Shaping an antibody Fv against a bacterial HPt domain

A phenylalanine on a loop between helices marks this site on the target, a bacterial protein containing a histidine phosphotransfer (HPt) domain. All structures and binding effects described here are computed, with none measured.

Target sequence: MITVDKLNTFGANTAEGLARCFGNEALYLKLVATIPGEGNFDKLKDSIAAKDKKNAFEAAHALKGVLGNLSLTPIYTPVAEITELLRSETDMDYKSLLGTILEKKDELSRLCAD

Starting antibody: VH: EVQLVQSGAEVKKPGASVKVSCKASGYTFTNTYLYWVRQAPGQGLEWIGEIWLKDGKKNFNEKFKSRATLTVDTSTSTAYLELSSLRSEDTAVYYCARINGESYWGQGTLVTVSS VL: DIQMTQSPSSLSASVGDRVTITCKASQNVFFTLAWFQQKPGKAPKGLIYSPGYLFSGVPSRFSGSGSGTDFTLTISSLQPEDFATYYCQQKHDGKWTFGQGTKVEIK

Predicted starting complex, target first:
Amino acid sequence: MITVDKLNTFGANTAEGLARCFGNEALYLKLVATIPGEGNFDKLKDSIAAKDKKNAFEAAHALKGVLGNLSLTPIYTPVAEITELLRSETDMDYKSLLGTILEKKDELSRLCAD
Amino acid sequence: EVQLVQSGAEVKKPGASVKVSCKASGYTFTNTYLYWVRQAPGQGLEWIGEIWLKDGKKNFNEKFKSRATLTVDTSTSTAYLELSSLRSEDTAVYYCARINGESYWGQGTLVTVSS
Amino acid sequence: DIQMTQSPSSLSASVGDRVTITCKASQNVFFTLAWFQQKPGKAPKGLIYSPGYLFSGVPSRFSGSGSGTDFTLTISSLQPEDFATYYCQQKHDGKWTFGQGTKVEIK
């Protein structure tokens, strides 16, 4: 079971995340537990592999929103970065930044599974 | 028991600034946001911005971002909204609120901007 | 900015009626939808958040539902003290937008 303490160790700003849920801890933890299964991670990965910057941006932007609502800083930060790079259509290799995003998502997934 | 007590009504001329205070009654400082909302006469609610009481992190309605300043004084448990370059359309009741499972609102501060 | 549109702008109903107010967001606001009640001359009061949880002290005749862009506030049996204006509010990405309000008048 995911806990506030485990999320703090992960690097989430749980005090802010709880405040965004108006102090409802059970709701906050429930919503956090849905993040590993968020389909926009796969959409982002697939769109980057296909060099489809428009769909990659849409996926990253959606992820940024939901991660920000829950203050999941370790995933939010690289997602926010890739979102801005994709918004400006920057011509670069996104593989490293995508790798960081997916690594942090998998770390959260393991915390939720325990 | 949380109470939010706001400063009294203000009358200002266009171009001036106003600073509204919001004092928590007793010691109720927690890890939460303080929200600022206003309501023009006969109109709906409008969010101005918010401040994280512990570290001063702020989010603003873009409409107010260039004119609004949010601060907190933790030693007095008092938050402040300062709105500069006032116009007649800034005439409104200004509310502070703490919302964390319970909904605590200040009594409101009427700011009137008239020539 | 995310725009929130409420329907209807006003309504009249009798004590005991079931009242439904809708709120439509211009884009997905996820779970961040809340409802506030305001009586004349008073500060707003939180009713519902995220979008089906009651704030403390709110009677169970109030309920909220919906997701994404379409949300509903329901009062299952209107009481005289429910005469008020109701506002939906979204908080996606840390920025609030209120709907224009729905005035409920009790006949």

Numbering runs sequentially along each chain. Antibody residues are labelled heavy or light, and each round alters the running best, initially the starting design.

Round 1. Q: Light Phe31, in CDR-L1, lies against target Cys21, Leu31, Asn69 and Leu70. What does light Phe31Leu do? A: Computed binding goes down sharply, and no reliable pose emerges. Leucine is hydrophobic too, but probably lacks the reach and flat face to cover this largely nonpolar patch.

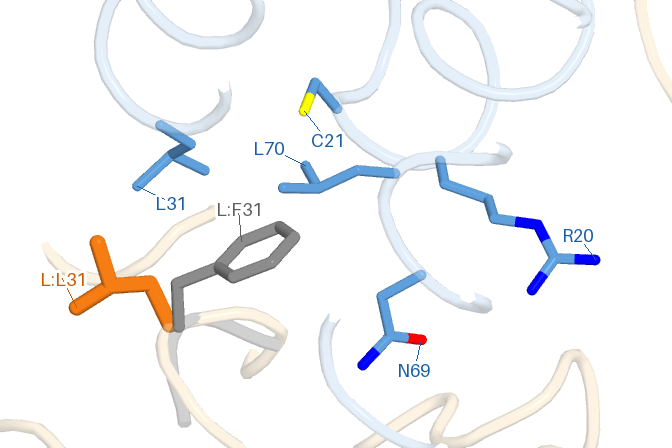
Light Phe31Leu near target Cys21, Leu31, Asn69 and Leu70, with the old side chain gray, the new one orange and target residues blue. These views use one predicted model apiece and draw its polar contacts as dashes; some don't hold up in repeat predictions, and the text doesn't count them.

Round 2. Q: Light Tyr53, in CDR-L2, rests on target Leu27, while the backbone of light Asp93, in CDR-L3, hydrogen-bonds to target Asn69. How does light Tyr53Ser/Asp93Asn fare? A: The pair is predicted to weaken binding greatly. The complex cannot be placed with confidence, so the loss of the ring and the loss of the charge cannot be told apart.

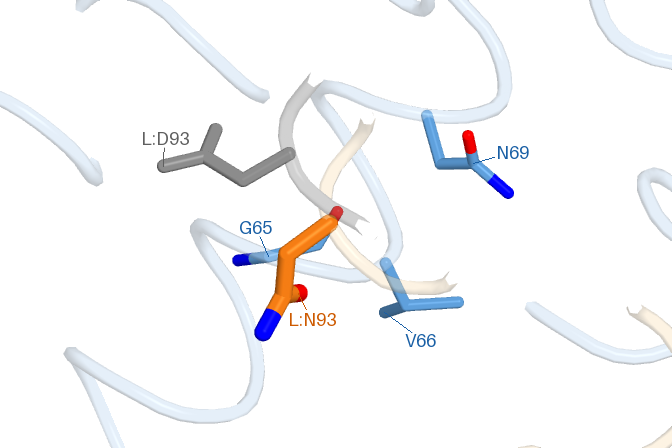
Light Asp93Asn near target Gly65, Val66 and Asn69.

Round 3. Q: Heavy Tyr35, in CDR-H1, grazes target Ala19 and Phe22, and heavy Asn59, in CDR-H2, has no lasting contact. What follows from heavy Tyr35Phe/Asn59Phe? A: Computed binding goes down. Neither new ring settles on the target, and the contacts leave the decline unexplained.

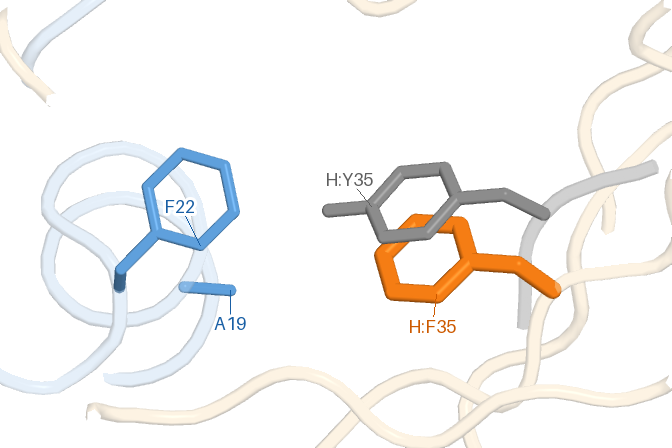
Heavy Tyr35Phe near target Ala19 and Phe22.

Round 4. Q: Light Phe30, in CDR-L1, leans on target Val66. What happens with light Phe30Lys? A: This is predicted to be harmful. The lysine hydrogen-bonds to target Thr34 and forms a salt bridge with target Glu38, but the pose shifts and light Phe31 leaves target Cys21, Asn69 and Leu70. The new polar links, including some from the heavy chain to target Arg20, apparently cannot repay the lost packing.

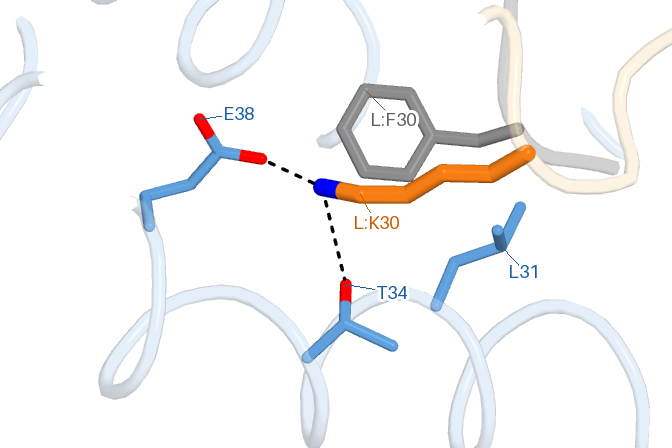
Light Phe30Lys near target Leu31, Thr34 and Glu38, with the old binder laid onto the new pose.

Round 5. Q: Heavy Ile99, in CDR-H3, sits against target Phe22, and light Gly94, in CDR-L3, brushes target Arg20. What comes of heavy Ile99Arg/light Gly94Phe? A: Computed binding goes down steeply, leaving no trustworthy pose. A charge replacing a hydrophobic contact could be responsible, as could a bulky ring replacing a flexible glycine.

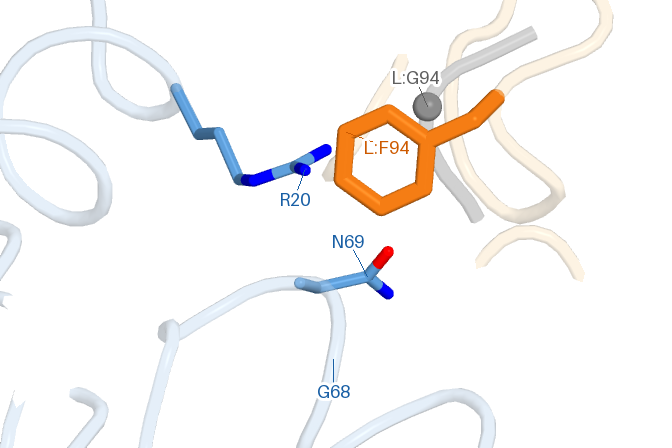
Light Gly94Phe near target Arg20, Gly68 and Asn69, with the variant laid onto the earlier design's pose.

Round 6. Q: Heavy Gly101, in CDR-H3, shares a backbone hydrogen bond with target Phe22, and light Tyr53 rests on target Leu27. How does heavy Gly101Gln/light Tyr53Ala fare? A: The pair is predicted to strengthen binding greatly and becomes the running best. The glutamine keeps the backbone bond and lies along target Gly23 and Asn24. The alanine makes no steady contact, but light framework residue Tyr49 now reaches target Leu27, and light Phe30 adds target Ala62. Fuller coverage of the loop may help, though neither change is tested alone.

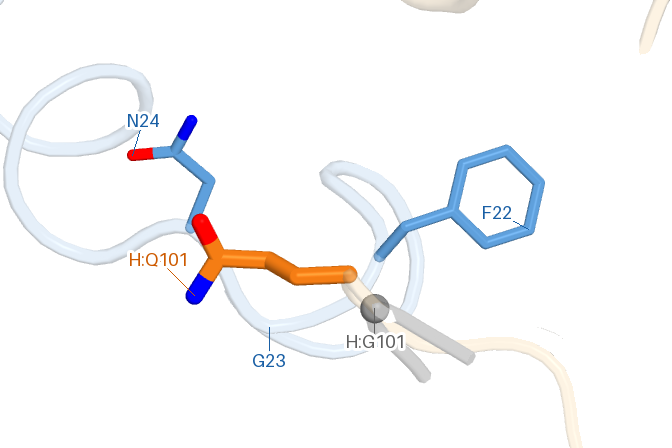
Heavy Gly101Gln near target Phe22, Gly23 and Asn24.

Round 7. Q: Light Ala34, in CDR-L1, only skims target Phe22, as light Gly94 does target Arg20. What does light Ala34Pro/Gly94Leu do? A: A large loss of binding is predicted, with no dependable pose. Proline may distort the backbone. This is also another steep drop involving a bulky residue at light 94, which suggests limited room there without proving it.

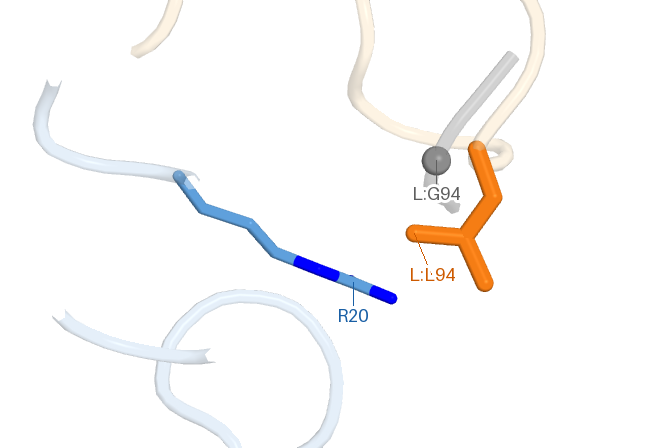
Light Gly94Leu near target Arg20, with the variant laid onto the earlier design's pose.

Round 8. Q: Light His92, in CDR-L3, touches target Gly65 and hydrogen-bonds to target Asn69. What is the effect of light His92Phe? A: Computed binding goes down. The phenylalanine covers target Ala62 and Gly65 and bonds to target Asn69 through its backbone, while light Asp93 loses its own bond to that residue. A ring unable to hydrogen-bond may unsettle this polar network.

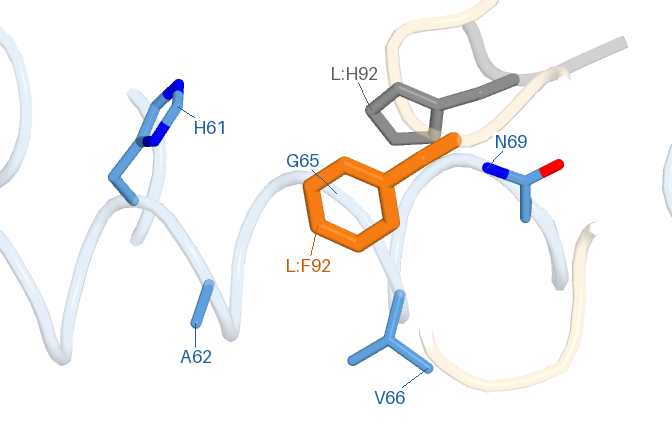
Light His92Phe near target His61, Ala62, Gly65 and Asn69.

Round 9. Q: Heavy Asn100, in CDR-H3, now only grazes target Phe22 and Gly23, and light His92 still meets target Gly65 and Asn69. What about heavy Asn100Gly/light His92Phe? A: Together they are predicted to be harmless but no improvement, so the running best stays. The phenylalanine sits as in round 8, the glycine skims target Phe22, and heavy Tyr33 gains a hydrogen bond to target Arg20. The glycine seems to offset the phenylalanine's cost, perhaps by letting the heavy chain settle differently.

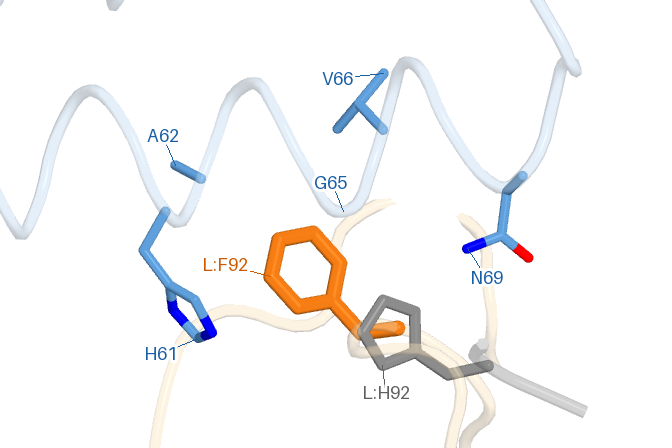
Light His92Phe near target Ala62, Gly65, Val66 and Asn69.

Round 10. Q: Light Phe30 spans target Ala62, Gly65 and Val66, and the backbone of light Asp93 bonds to target Asn69. How does light Phe30Ile/Asp93Tyr fare? A: The pair is predicted to be very harmful. Isoleucine retains only target Val66, and the tyrosine trades the bond to target Asn69 for packing and hydrogen bonding at target His61. Target Glu16 also loses heavy Tyr33 and ends up near the like charge of heavy Asp55. Any of these shifts could contribute.

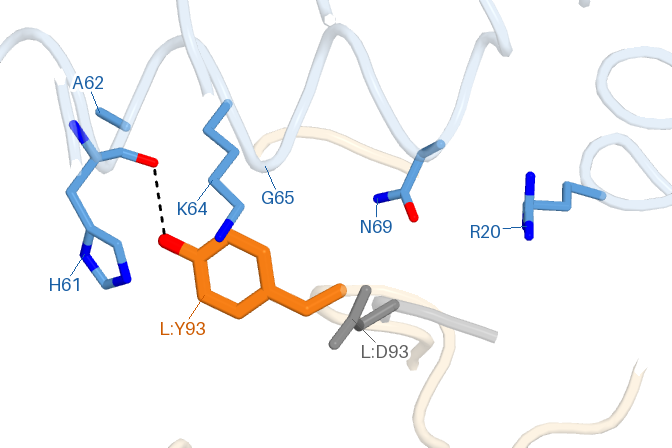
Light Asp93Tyr near target His61, Lys64, Gly65 and Asn69.

Round 11. Q: Light Thr32, in CDR-L1, touches target Asn69. What does light Thr32Phe do? A: Computed binding goes up, and the change is carried forward. The ring reaches target Leu31 and Leu70 as well as Asn69, while light Phe31 gives up target Cys21 and Asn69. Heavy Tyr33 and Glu50 also engage target Arg20. Phenylalanine probably fills the hydrophobic patch between the helices better than the small, polar threonine.

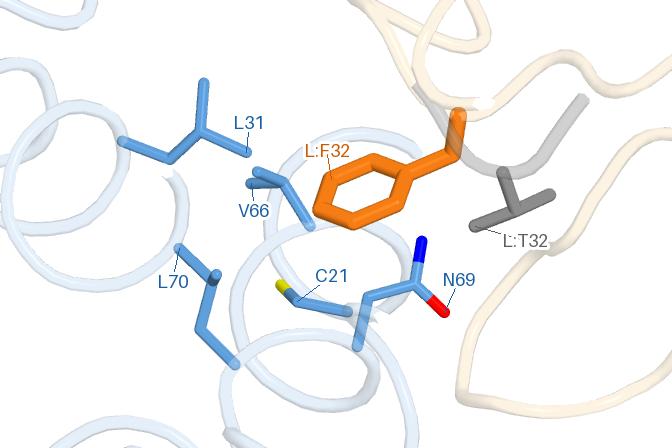
Light Thr32Phe near target Cys21, Leu31, Asn69 and Leu70.

Round 12. Q: Heavy Trp52, in CDR-H2, covers target Ala15, Glu16 and Ala19. What happens with heavy Trp52Phe? A: The change is predicted to weaken binding. The smaller ring meets the same residues, yet light Phe32 loses target Leu31, and light Gln27 and His92 lose hydrogen bonds to target His61. Tryptophan's broader face may hold the whole Fv at a better angle.

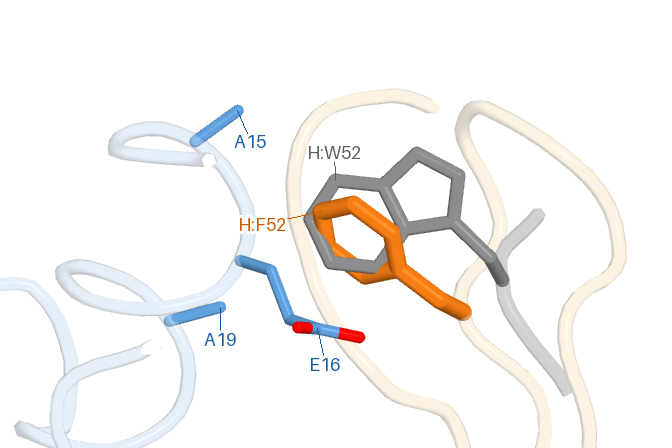
Heavy Trp52Phe near target Ala15, Glu16 and Ala19.

Round 13. Q: Heavy Asn31, in CDR-H1, has no persistent target contact in the running best. What follows from heavy Asn31Asp? A: Computed binding stays about level, and the change is not kept. Aspartate finds no partner either, so its charge probably matters little at this edge.

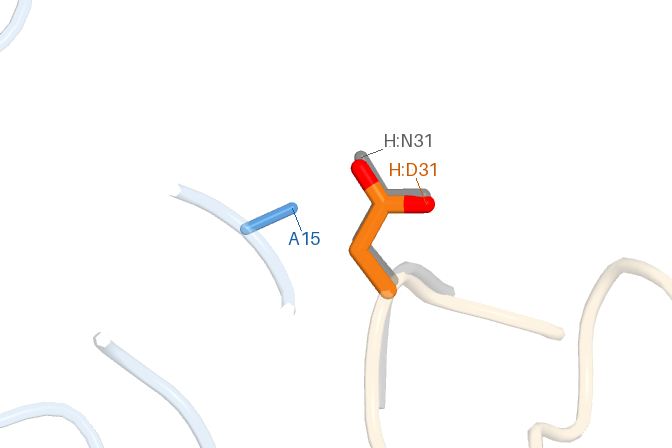
Heavy Asn31Asp near target Ala15.

Round 14. Q: Light Gln27, in CDR-L1, hydrogen-bonds to target His61, and light Ser50, in CDR-L2, touches target Leu27. How does light Gln27Phe/Ser50Asn fare? A: The pair is predicted to be helpful and becomes the running best. The phenylalanine lies against target His61 and Ala62, the asparagine stays on target Leu27, and light Phe32 adds target Cys21. Ring packing may be worth more than an exposed hydrogen bond, but the gain cannot be assigned to either change alone.

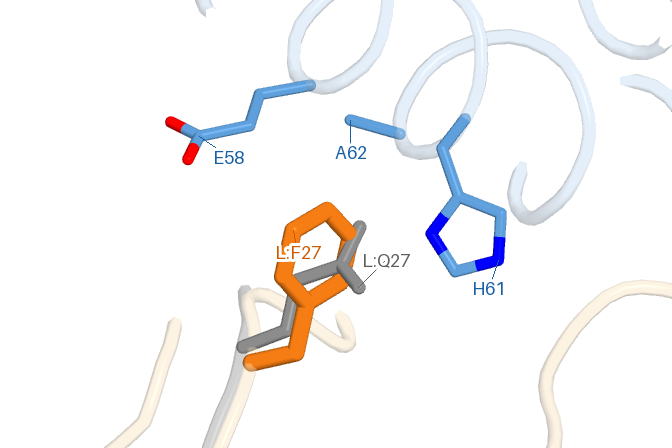
Light Gln27Phe near target Glu58, His61 and Ala62.

Round 15. Q: Light Phe32 contacts target Cys21, Leu31, Asn69 and Leu70, and light Phe55, in CDR-L2, contacts target Phe22. What does light Phe32Gln/Phe55Met do? A: Computed binding goes down. Methionine stays on target Phe22, but glutamine meets only target Val66 and Asn69, leaving light Phe31 and Asn50 to pick up the leucines. A polar residue at light 32 probably suits this patch poorly, as round 11 suggests, though losing the ring at light 55 may also count.

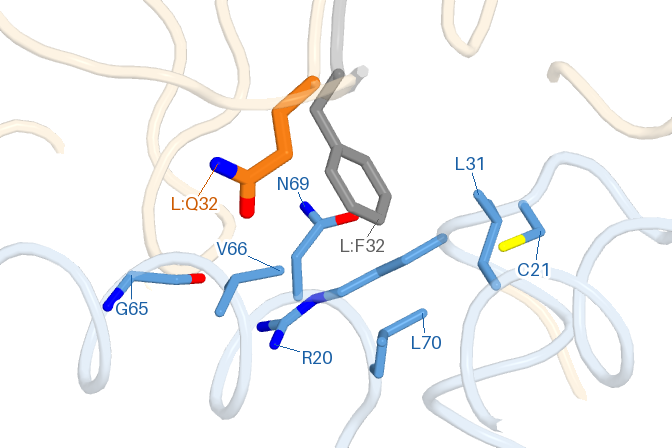
Light Phe32Gln near target Cys21, Leu31, Val66, Asn69 and Leu70.

Round 16. Q: Light Asp93 now forms a salt bridge with target Lys64, a hydrogen bond with target Tyr76, and backbone bonds with target Gly65 and Asn69. What is the effect of light Asp93Thr? A: Weaker binding is predicted. Threonine preserves the backbone bonds and still touches target Tyr76, but loses the salt bridge and the hydrogen bond to that tyrosine. The carboxylate therefore appears to matter, consistent with the declines when asparagine or tyrosine replaces it alongside other changes.

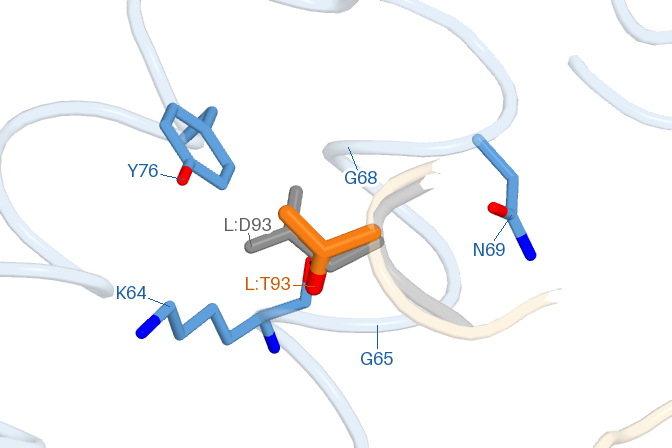
Light Asp93Thr near target Lys64, Gly65, Asn69 and Tyr76.

Round 17. Q: Light Phe30 lies on target Glu38, Ala62 and Val66, and light Phe32 on target Cys21, Leu31, Asn69 and Leu70. What comes of light Phe30Tyr/Phe32Trp? A: The pair is predicted to be harmful. Tyrosine keeps the packing and adds hydrogen bonds to target Glu38 and Asn40. Tryptophan exchanges target Leu31 for Arg20, while light Lys91 stops packing against target Arg20 and Asn69. The larger ring may crowd its neighbour, or the hydroxyl may not repay the cost of shedding water.

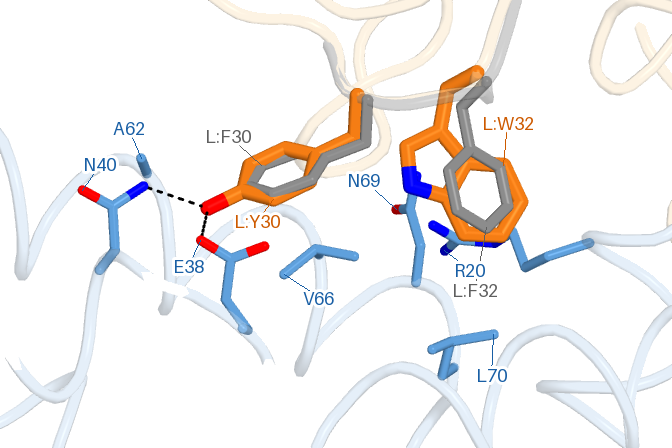
Light Phe30Tyr/Phe32Trp near target Arg20, Glu38, Asn40, Val66, Asn69 and Leu70.

The best design overall comes from round 14 and carries heavy Gly101Gln and light Gln27Phe/Thr32Phe/Ser50Asn/Tyr53Ala. It is predicted to bind far better than the start, with a confidently modelled interface.

Final antibody: VH: EVQLVQSGAEVKKPGASVKVSCKASGYTFTNTYLYWVRQAPGQGLEWIGEIWLKDGKKNFNEKFKSRATLTVDTSTSTAYLELSSLRSEDTAVYYCARINQESYWGQGTLVTVSS VL: DIQMTQSPSSLSASVGDRVTITCKASFNVFFFLAWFQQKPGKAPKGLIYNPGALFSGVPSRFSGSGSGTDFTLTISSLQPEDFATYYCQQKHDGKWTFGQGTKVEIK

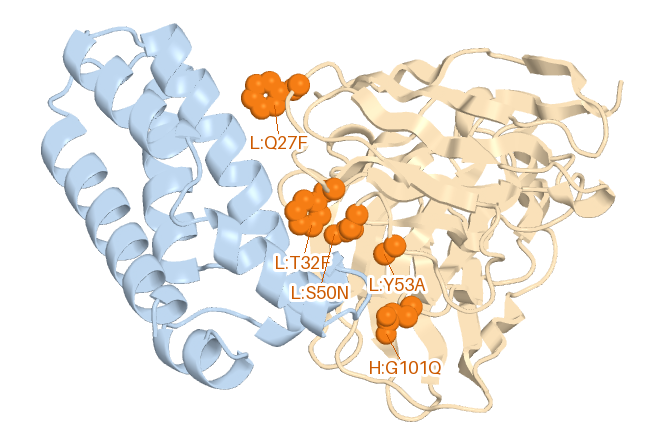
The whole final complex, with the target pale blue, the binder pale orange and side chains that differ from the start as orange spheres.

On this target, the predictions favor phenylalanines in CDR-L1. Light Phe31 and Phe32 cover the patch around target Leu31 and Leu70, light Phe30 covers target Ala62 and Val66, and light Phe27, introduced as part of a pair, lies on target His61. Target Phe22 is surrounded by hydrophobic heavy Ile99 and light Tyr49 and Phe55, with heavy Gln101 bonding to its backbone and following the loop.

Elsewhere the predictions favor a broad ring at heavy 52 and matched polar partners: light Asp93 for target Lys64 and Tyr76, light His92 beside target His61, heavy Lys57 and Tyr33 for target Glu16, and heavy Glu50 and Tyr33 for target Arg20. The CDR-L3 backbone holds target Asn69.

They disfavor shrinking the rings at light 31 and heavy 52, placing lysine at light 30, and removing the acid at light 93. Paired changes also caution against bulk at light 94, proline at light 34, arginine at heavy 99, and glutamine or tryptophan at light 32. New hydrogen bonds and salt bridges bring no predicted gain in the variants that give up established packing.